The target was a DUF1992 domain-containing protein from Chloroflexota.

Target sequence: MDQQIRDAQERGDFDNLPGKGKPLNLEGNPYASDREMAFKILRDAGYAPEWIELDKAIRGHLEQARAALSRSWAWYRASLERLAQRSDAWAEGERCRLQDGWQRAVDAFQAEVKAINADIDELNLKVPSSRFQRARLDAARELEQLTDQGT

Starting binder sequence: MEEHLRGKSEESVLNALEILLDVAESVAEQFPNDEEKREAAYRIFEEALRLYFERFGPSPEAERLLERFRKLR

This is the structural model for those sequences.
């Protein structure tokens, strides 16, 4: 866990991060929200080709995966805080179990990102214009962003 | 349709309009002999553009989209 934070600090968040040649805040991009509005309009009007349904499925899957990871992180941090005042053998055992649980949540999230990226690859073959393509996700960056919010 | 646009900024509605027009252009390219599909996509853009003008009035950006649409038809 701390290794990912140290690695980001060693590289500097300004110089060597992936995507350095473009703005990295795609979630704050008004176009992404406006894209979803347009797709909802099309879908409600009865224009729902396979690629629009796949795009919706990708968005929903990503939202669910991020929410699950966020809940696991919050629970993990809260559990560690409850143990912060204890140093007996039981508490150390609980910290190990909590770390194992968190690692399983990380592993599950990485598997979800892999599945989502497979769907993104499929979407990108089916869209009528490159304008509608989605960039693949970087699981390490997603994890870093989520755990940095809570740190 | 109006419910999707309600409360959105002029810039957001213009961006959505451009996307709807891109889709209409793509439909026209992919299905040049399918008038029903083309006209369905055209009606969606036209309705959204009408709602834009009702709410925001004319603008250079909206006029450019309308010109693109007229060339498409």
């Amino acid at each position: 866990m701390d290794q990912q934070i140290r690695d980001a600090q060693e590289r500097g968040d300004f110089d060597n991060l992936p995507g350095k040649g473009k703005p990295l805040n795609l979630e704050g991009n008004p176009y992404a929200s406006d894209r979803e509005m347009a797709f909802k309009i099309l879908r409600d009007a009865g224009y729902a080709p396979e690629w629009i349904e796949l795009d919706k499925a990708i968005r929903g899957h990503l939202e669910q995966a991020r929410a699950a990871l966020s809940r696991s992180w919050a629970w993990y941090r809260a559990s560690l805080e409850r143990l912060a005042q204890r140093s007996d053998a039981w508490a150390e055992g609980e910290r190990c179990r909590l770390q194992d649980g968190w690692q399983r949540a990380v592993d599950a999230f990485q598997a979800e990102v892999k599945a989502i990226n497979a769907d993104i690859d499929e979407l990108n073959l089916k869209v009528p214009s490159s304008r509608f393509q989605r960039a693949r996700l970087d699981a390490a960056r997603e994890l870093e962003q989520l755990t940095d919010q809570g740190t | 349709m109006e419910e999707h646009l309600r409360g959105k900024s002029e810039e957001s509605v213009l961006n959505a309009l451009e996307i709807l027009l891109d889709v209409a252009e793509s439909v026209a390219e992919q299905f040049p002999n399918d008038e029903e599909k083309r006209e369905a996509a055209y009606r969606i853009f036209e309705e959204a553009l009408r709602l834009y003008f009702e709410r925001f009035g004319p603008s250079p950006e909206a006029e450019r989209l309308l010109e693109r649409f007229r060339k498409l038809r």

All structures and changes in binding described here were computed, not measured.

The first mutant combined K8P and D22Y and was predicted to bind far more loosely than the starting design. Binder K8, in the loop before helix 1, had rested against target M37, while D22, on helix 1, had formed a salt bridge with target R131. No reliable pose emerged for the mutant. Proline restricts the backbone and tyrosine is bulky and uncharged, so either could have been responsible. The starting design remained the template, the design on which further mutations were made.

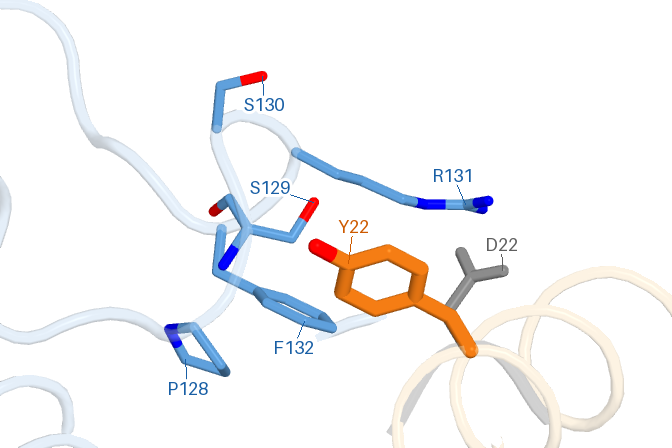
D22Y laid onto the earlier design's pose near target P128, R131 and F132, with the old side chain in gray, the new one in orange and target residues in blue. Throughout, dashed lines are the polar contacts of just the one model drawn; the description keeps to bonds found in a majority of the models.

Next, K8Y and I19Q were examined together. Predicted binding to the target was greatly diminished, and the pair was dropped. Binder K8 had touched target M37, and I19, on helix 1, had lain against target R35, A38 and F132. The mutant could not be placed with confidence. A polar amide probably suited that largely nonpolar surface less well than isoleucine, although its effect could not be separated from that of the tyrosine.

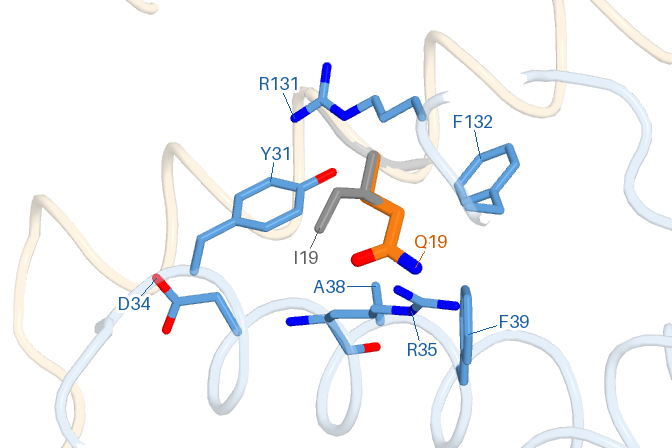
I19Q laid onto the earlier design's pose, near target R35, A38 and F132.

As a result of A41T, predicted affinity increased. The binder's alanine, on helix 2, had made no lasting contact, whereas threonine reached target Y47. Its larger, branched side chain probably filled space beside the aromatic ring. Binder R68 also came near target R131, an unfavorable pairing of positive charges that did not cancel the gain. This mutant became the template.

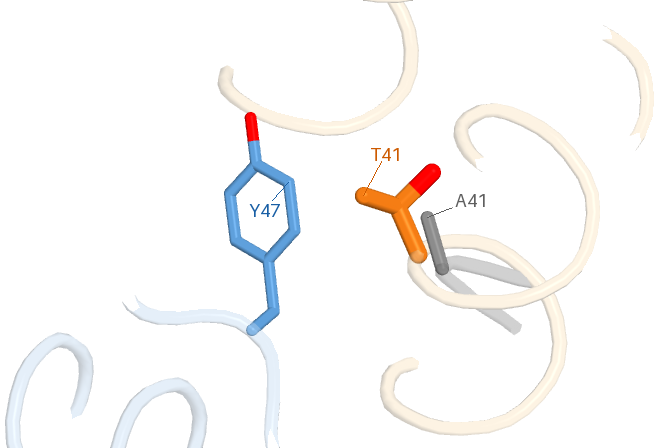
A41T on the binder, beside target Y47.

The modelled interaction between the target and the A16I mutant was essentially unaffected. On binder helix 1, alanine had touched target M37, and isoleucine extended this to D34 and A38. Binder H4 also picked up M37, but binder L5 and L20 both lost contact with target I41. The extra bulk seemed to trade packing in one place for packing in another, and A16 was retained.

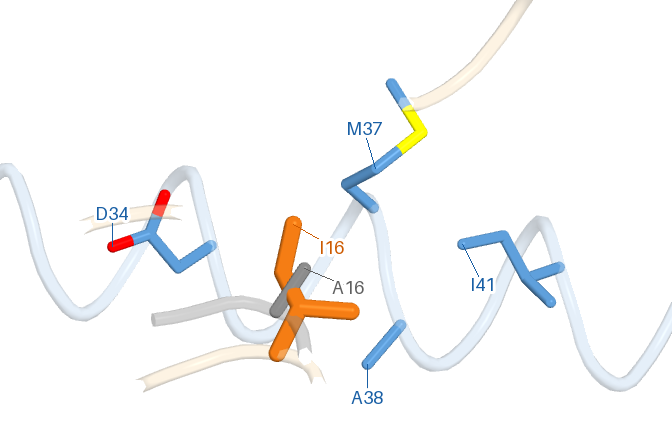
A16I with target D34, M37, A38 and I41.

The mutant carrying S12A and D22N was predicted to be a far looser binder than the template. On helix 1, binder S12 had hydrogen-bonded to target D34, and D22 had lain against target R131 and F132, pairing with the arginine's charge. Alanine has no hydroxyl to offer, and asparagine keeps the shape of aspartate without its charge. With no dependable pose and both changes made at once, the cause stayed open. Neither was kept.

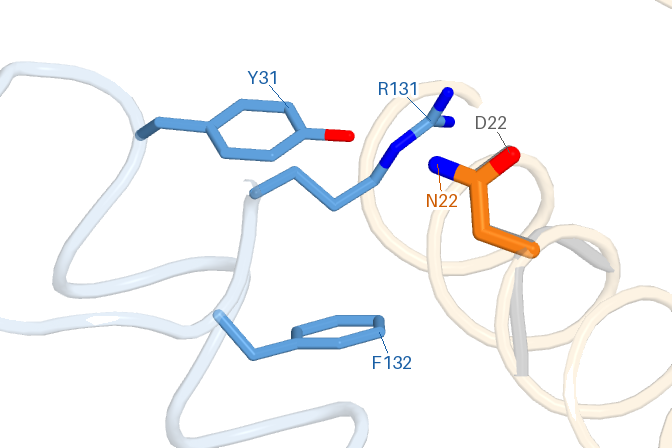
D22N near target Y31, R131 and F132.

L5F and K8R were then examined as a pair. Computed binding was enhanced, and both entered the template. In the binder's N-terminal loop, phenylalanine took over leucine's contact with target I41, offering a broader nonpolar face. Arginine kept lysine's contact with target M37 and added a hydrogen bond to target S33, as its long, donor-rich side chain is well suited to do. Either mutation, or both, could have supplied the gain.

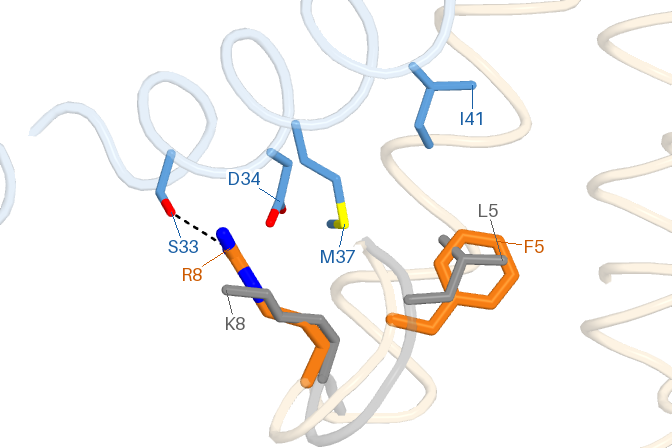
L5F and K8R with target S33, D34, M37 and I41.

With H4Y, predicted affinity fell sharply. Histidine at this binder loop position had nestled against target K40, I41 and D44 and hydrogen-bonded to D44. Tyrosine kept all of this and also touched target M37. Elsewhere, binder R8 gained a salt bridge with target D34, and binder K37 reached target Y47. These contacts did not explain the loss. The histidine stayed.

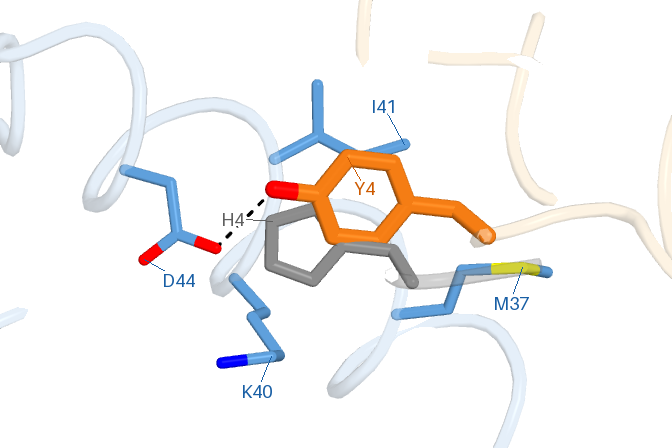
H4Y with target M37, K40, I41 and D44.

The predicted interaction between the target and the I44M mutant suffered badly. Binder I44, on helix 2, had sat against target L42 and A45, and the methionine version yielded no trustworthy pose. Methionine is also hydrophobic, but longer and more flexible, which suggested that this spot depended on shape as well as greasiness. The template was unchanged.

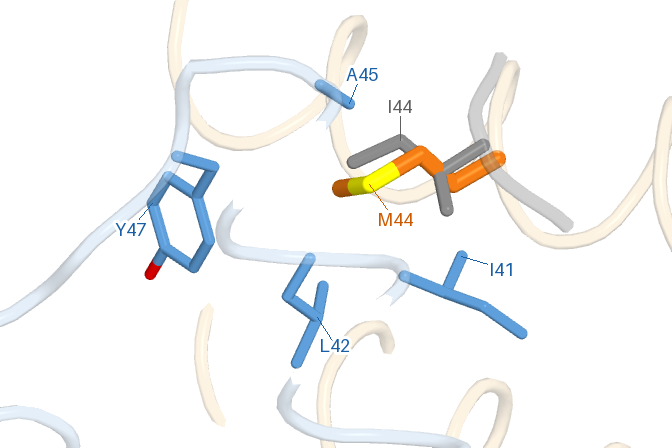
I44M with target I41, L42, A45 and Y47.

The V27G mutant was likely, by prediction, a looser binder than the template and was set aside. Valine on binder helix 1 had only grazed target Y47, and glycine made no persistent contact. Around it, binder V23 and Q30 gained contact with target P49, and Q30 hydrogen-bonded to target W51. Packing was lost between binder D22 and target R131, V23 and target F132, and Q30 and target P128. Removing the side chain may have let the helix settle differently, or made it less stable.

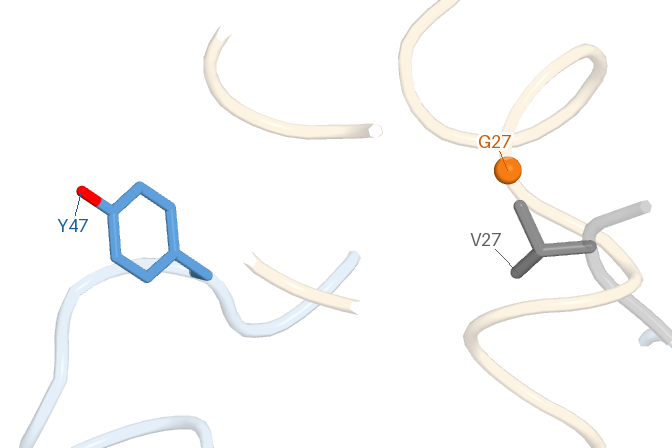
V27G beside target Y47.

I44L was examined next, and predicted binding was severely diminished. The binder's leucine touched target L42 and A45 just as isoleucine had. On helix 1, however, D22, V23 and Q30 lost their packing against target R131, F132 and P128, respectively. The same losses had accompanied the milder decline with V27G, so they did not account for the size of this one. Together with I44M, the result suggested a need for isoleucine's branching close to the backbone, and I44 was kept.

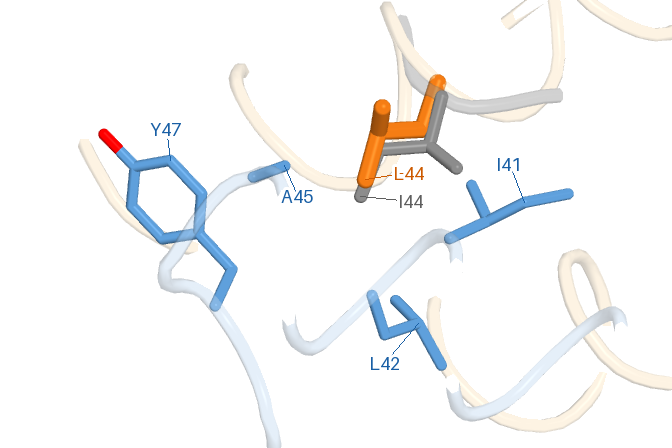
I44L with target I41, L42, A45 and Y47.

As a result of D22G and A40I, computed affinity rose. Glycine gave up the binder's salt bridge from position 22 to target R131 and only brushed R131 and F132. On binder helix 2, where A40 had made no stable contact, isoleucine lay against target G46 and Y47. This added nonpolar packing was a plausible source of the gain, though neither mutation was tested alone. The salt bridge was evidently dispensable in this setting, so its loss need not have caused the earlier declines in the mutants containing D22Y and D22N. Both mutations joined the template.

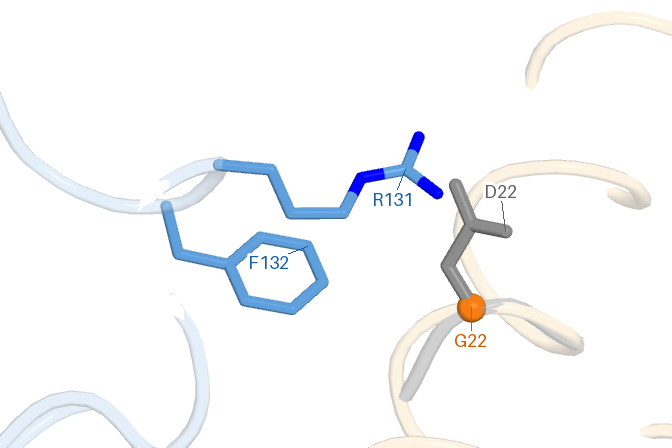
D22G beside target R131 and F132.

The modelled interaction with the target suffered in the mutant carrying G22L and V23I. On binder helix 1, leucine settled against target R131, and isoleucine added target F39 to valine's partners, L42, W51 and F132. Binder I19 gained contact with F132, and binder R68 moved away from R131, while binder H4 lost its packing on target D44. Most of this looked favorable, so the contacts gave no clear reason for the decline, although larger neighboring side chains may have crowded the site. G22 and V23 stayed.

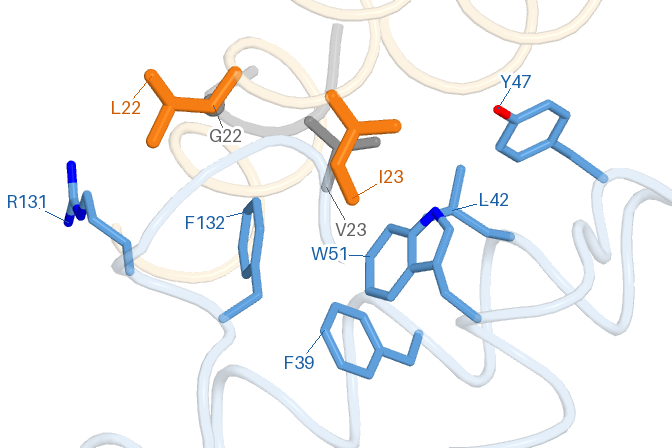
G22L and V23I with target F39, L42, Y47, W51, R131 and F132.

The E54R mutant was predicted to bind on a par with the template. Neither glutamate nor arginine at this position on binder helix 2 made any regular contact with the target, which probably explained why reversing the charge mattered so little. It was not carried forward.

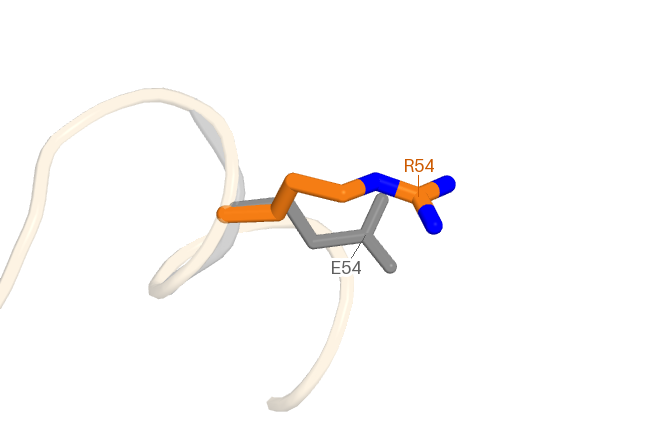
E54R on the binder, with no target residue close enough to be drawn.

R8W and L20I were examined together, and computed binding was about the same. In the binder loop, tryptophan spread over target S33, D34 and M37, where arginine in the current template had touched only M37. On helix 1, isoleucine kept leucine's partners, target A38, I41 and L42. The pose shifted, bringing binder A16 against target A38 and binder V23 against target Y47. That an aromatic residue was tolerated at position 8 here hinted that I19Q had been the more harmful half of the earlier K8Y and I19Q pair. The template kept R8 and L20.

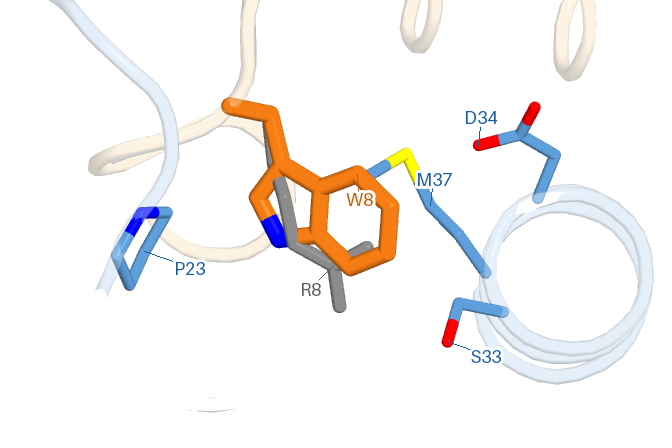
R8W near target S33, D34 and M37, with the old binder laid onto the new pose.

Following E18Q and Q30S, both on binder helix 1, predicted affinity decreased. E18 had hydrogen-bonded to target Y31 and formed a salt bridge with target R131, and the neutral glutamine held neither. Serine at position 30 kept the contact with target P128 and added a hydrogen bond to its backbone, while binder E25 took up a salt bridge with R131. Losing the E18 interactions seemed the likelier cause, but it was not isolated. Neither mutation was adopted.

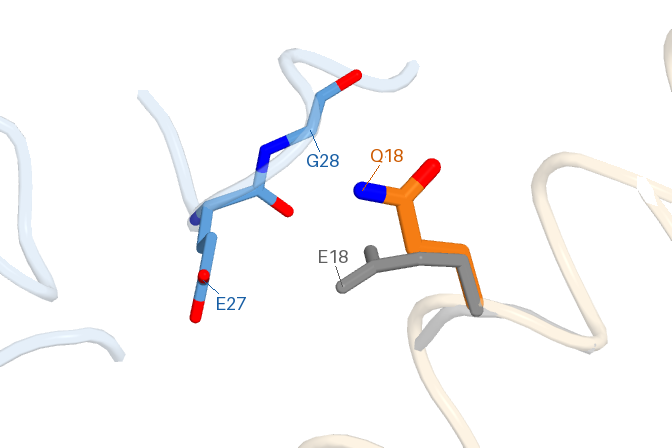
E18Q near target E27 and G28, with the old binder laid onto the new pose.

The predicted interaction between the target and the Q30E mutant was little affected. Binder Q30 had leaned on target P128, and glutamate made only glancing contact with it. Proline offers no charge to pair with, and the weakened packing apparently counted for little. Q30 was retained.

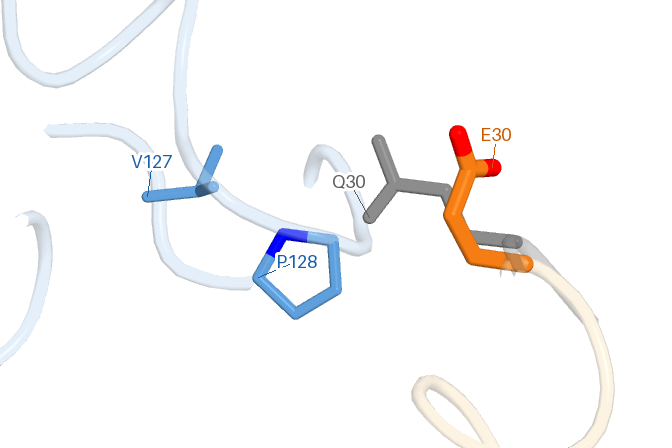
Q30E beside target V127 and P128.

The best design overall was the last template, carrying L5F, K8R, D22G, A40I and A41T. It had a confidently modelled interface and was predicted to bind far better than the starting design.

Final binder sequence: MEEHFRGRSEESVLNALEILLGVAESVAEQFPNDEEKREITYRIFEEALRLYFERFGPSPEAERLLERFRKLR

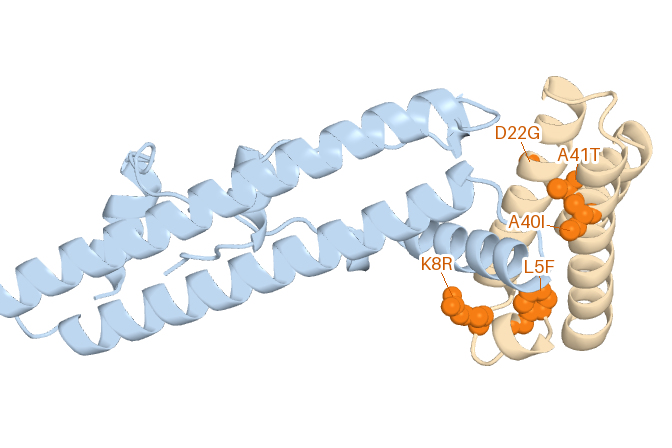
The whole final complex, with the target in pale blue, the binder in pale orange and side chains that differ from the start as orange spheres.

Overall, the predictions favored a close-fitting nonpolar core against target A38, I41, L42, A45, W51 and F132, supplied by binder I19, L20, V23 and I44. Position 44 was strict, with isoleucine strongly preferred to leucine or methionine. The best design extended this surface with branched side chains, binder I40 and T41, against target Y47, and only T41 was shown to improve the prediction on its own. In the binder loop, F5 on target I41 and R8 on target M37 were favored as a pair.

Around the core, the favored design kept polar partners: binder H4 for target D44, S12 and N15 for target D34, and an acidic E18 for target Y31 and R131. Of these, only H4 was changed alone. Binder position 22 could do without its charge, while the single mutations at 16, 30 and 54 made little difference. The predictions argued against tyrosine at binder position 4 and glycine at 27 and, less certainly because they came from paired mutations, against proline at 8, a polar residue at 19 and added bulk at 22 and 23. Extra contacts alone were a poor guide to better predicted binding.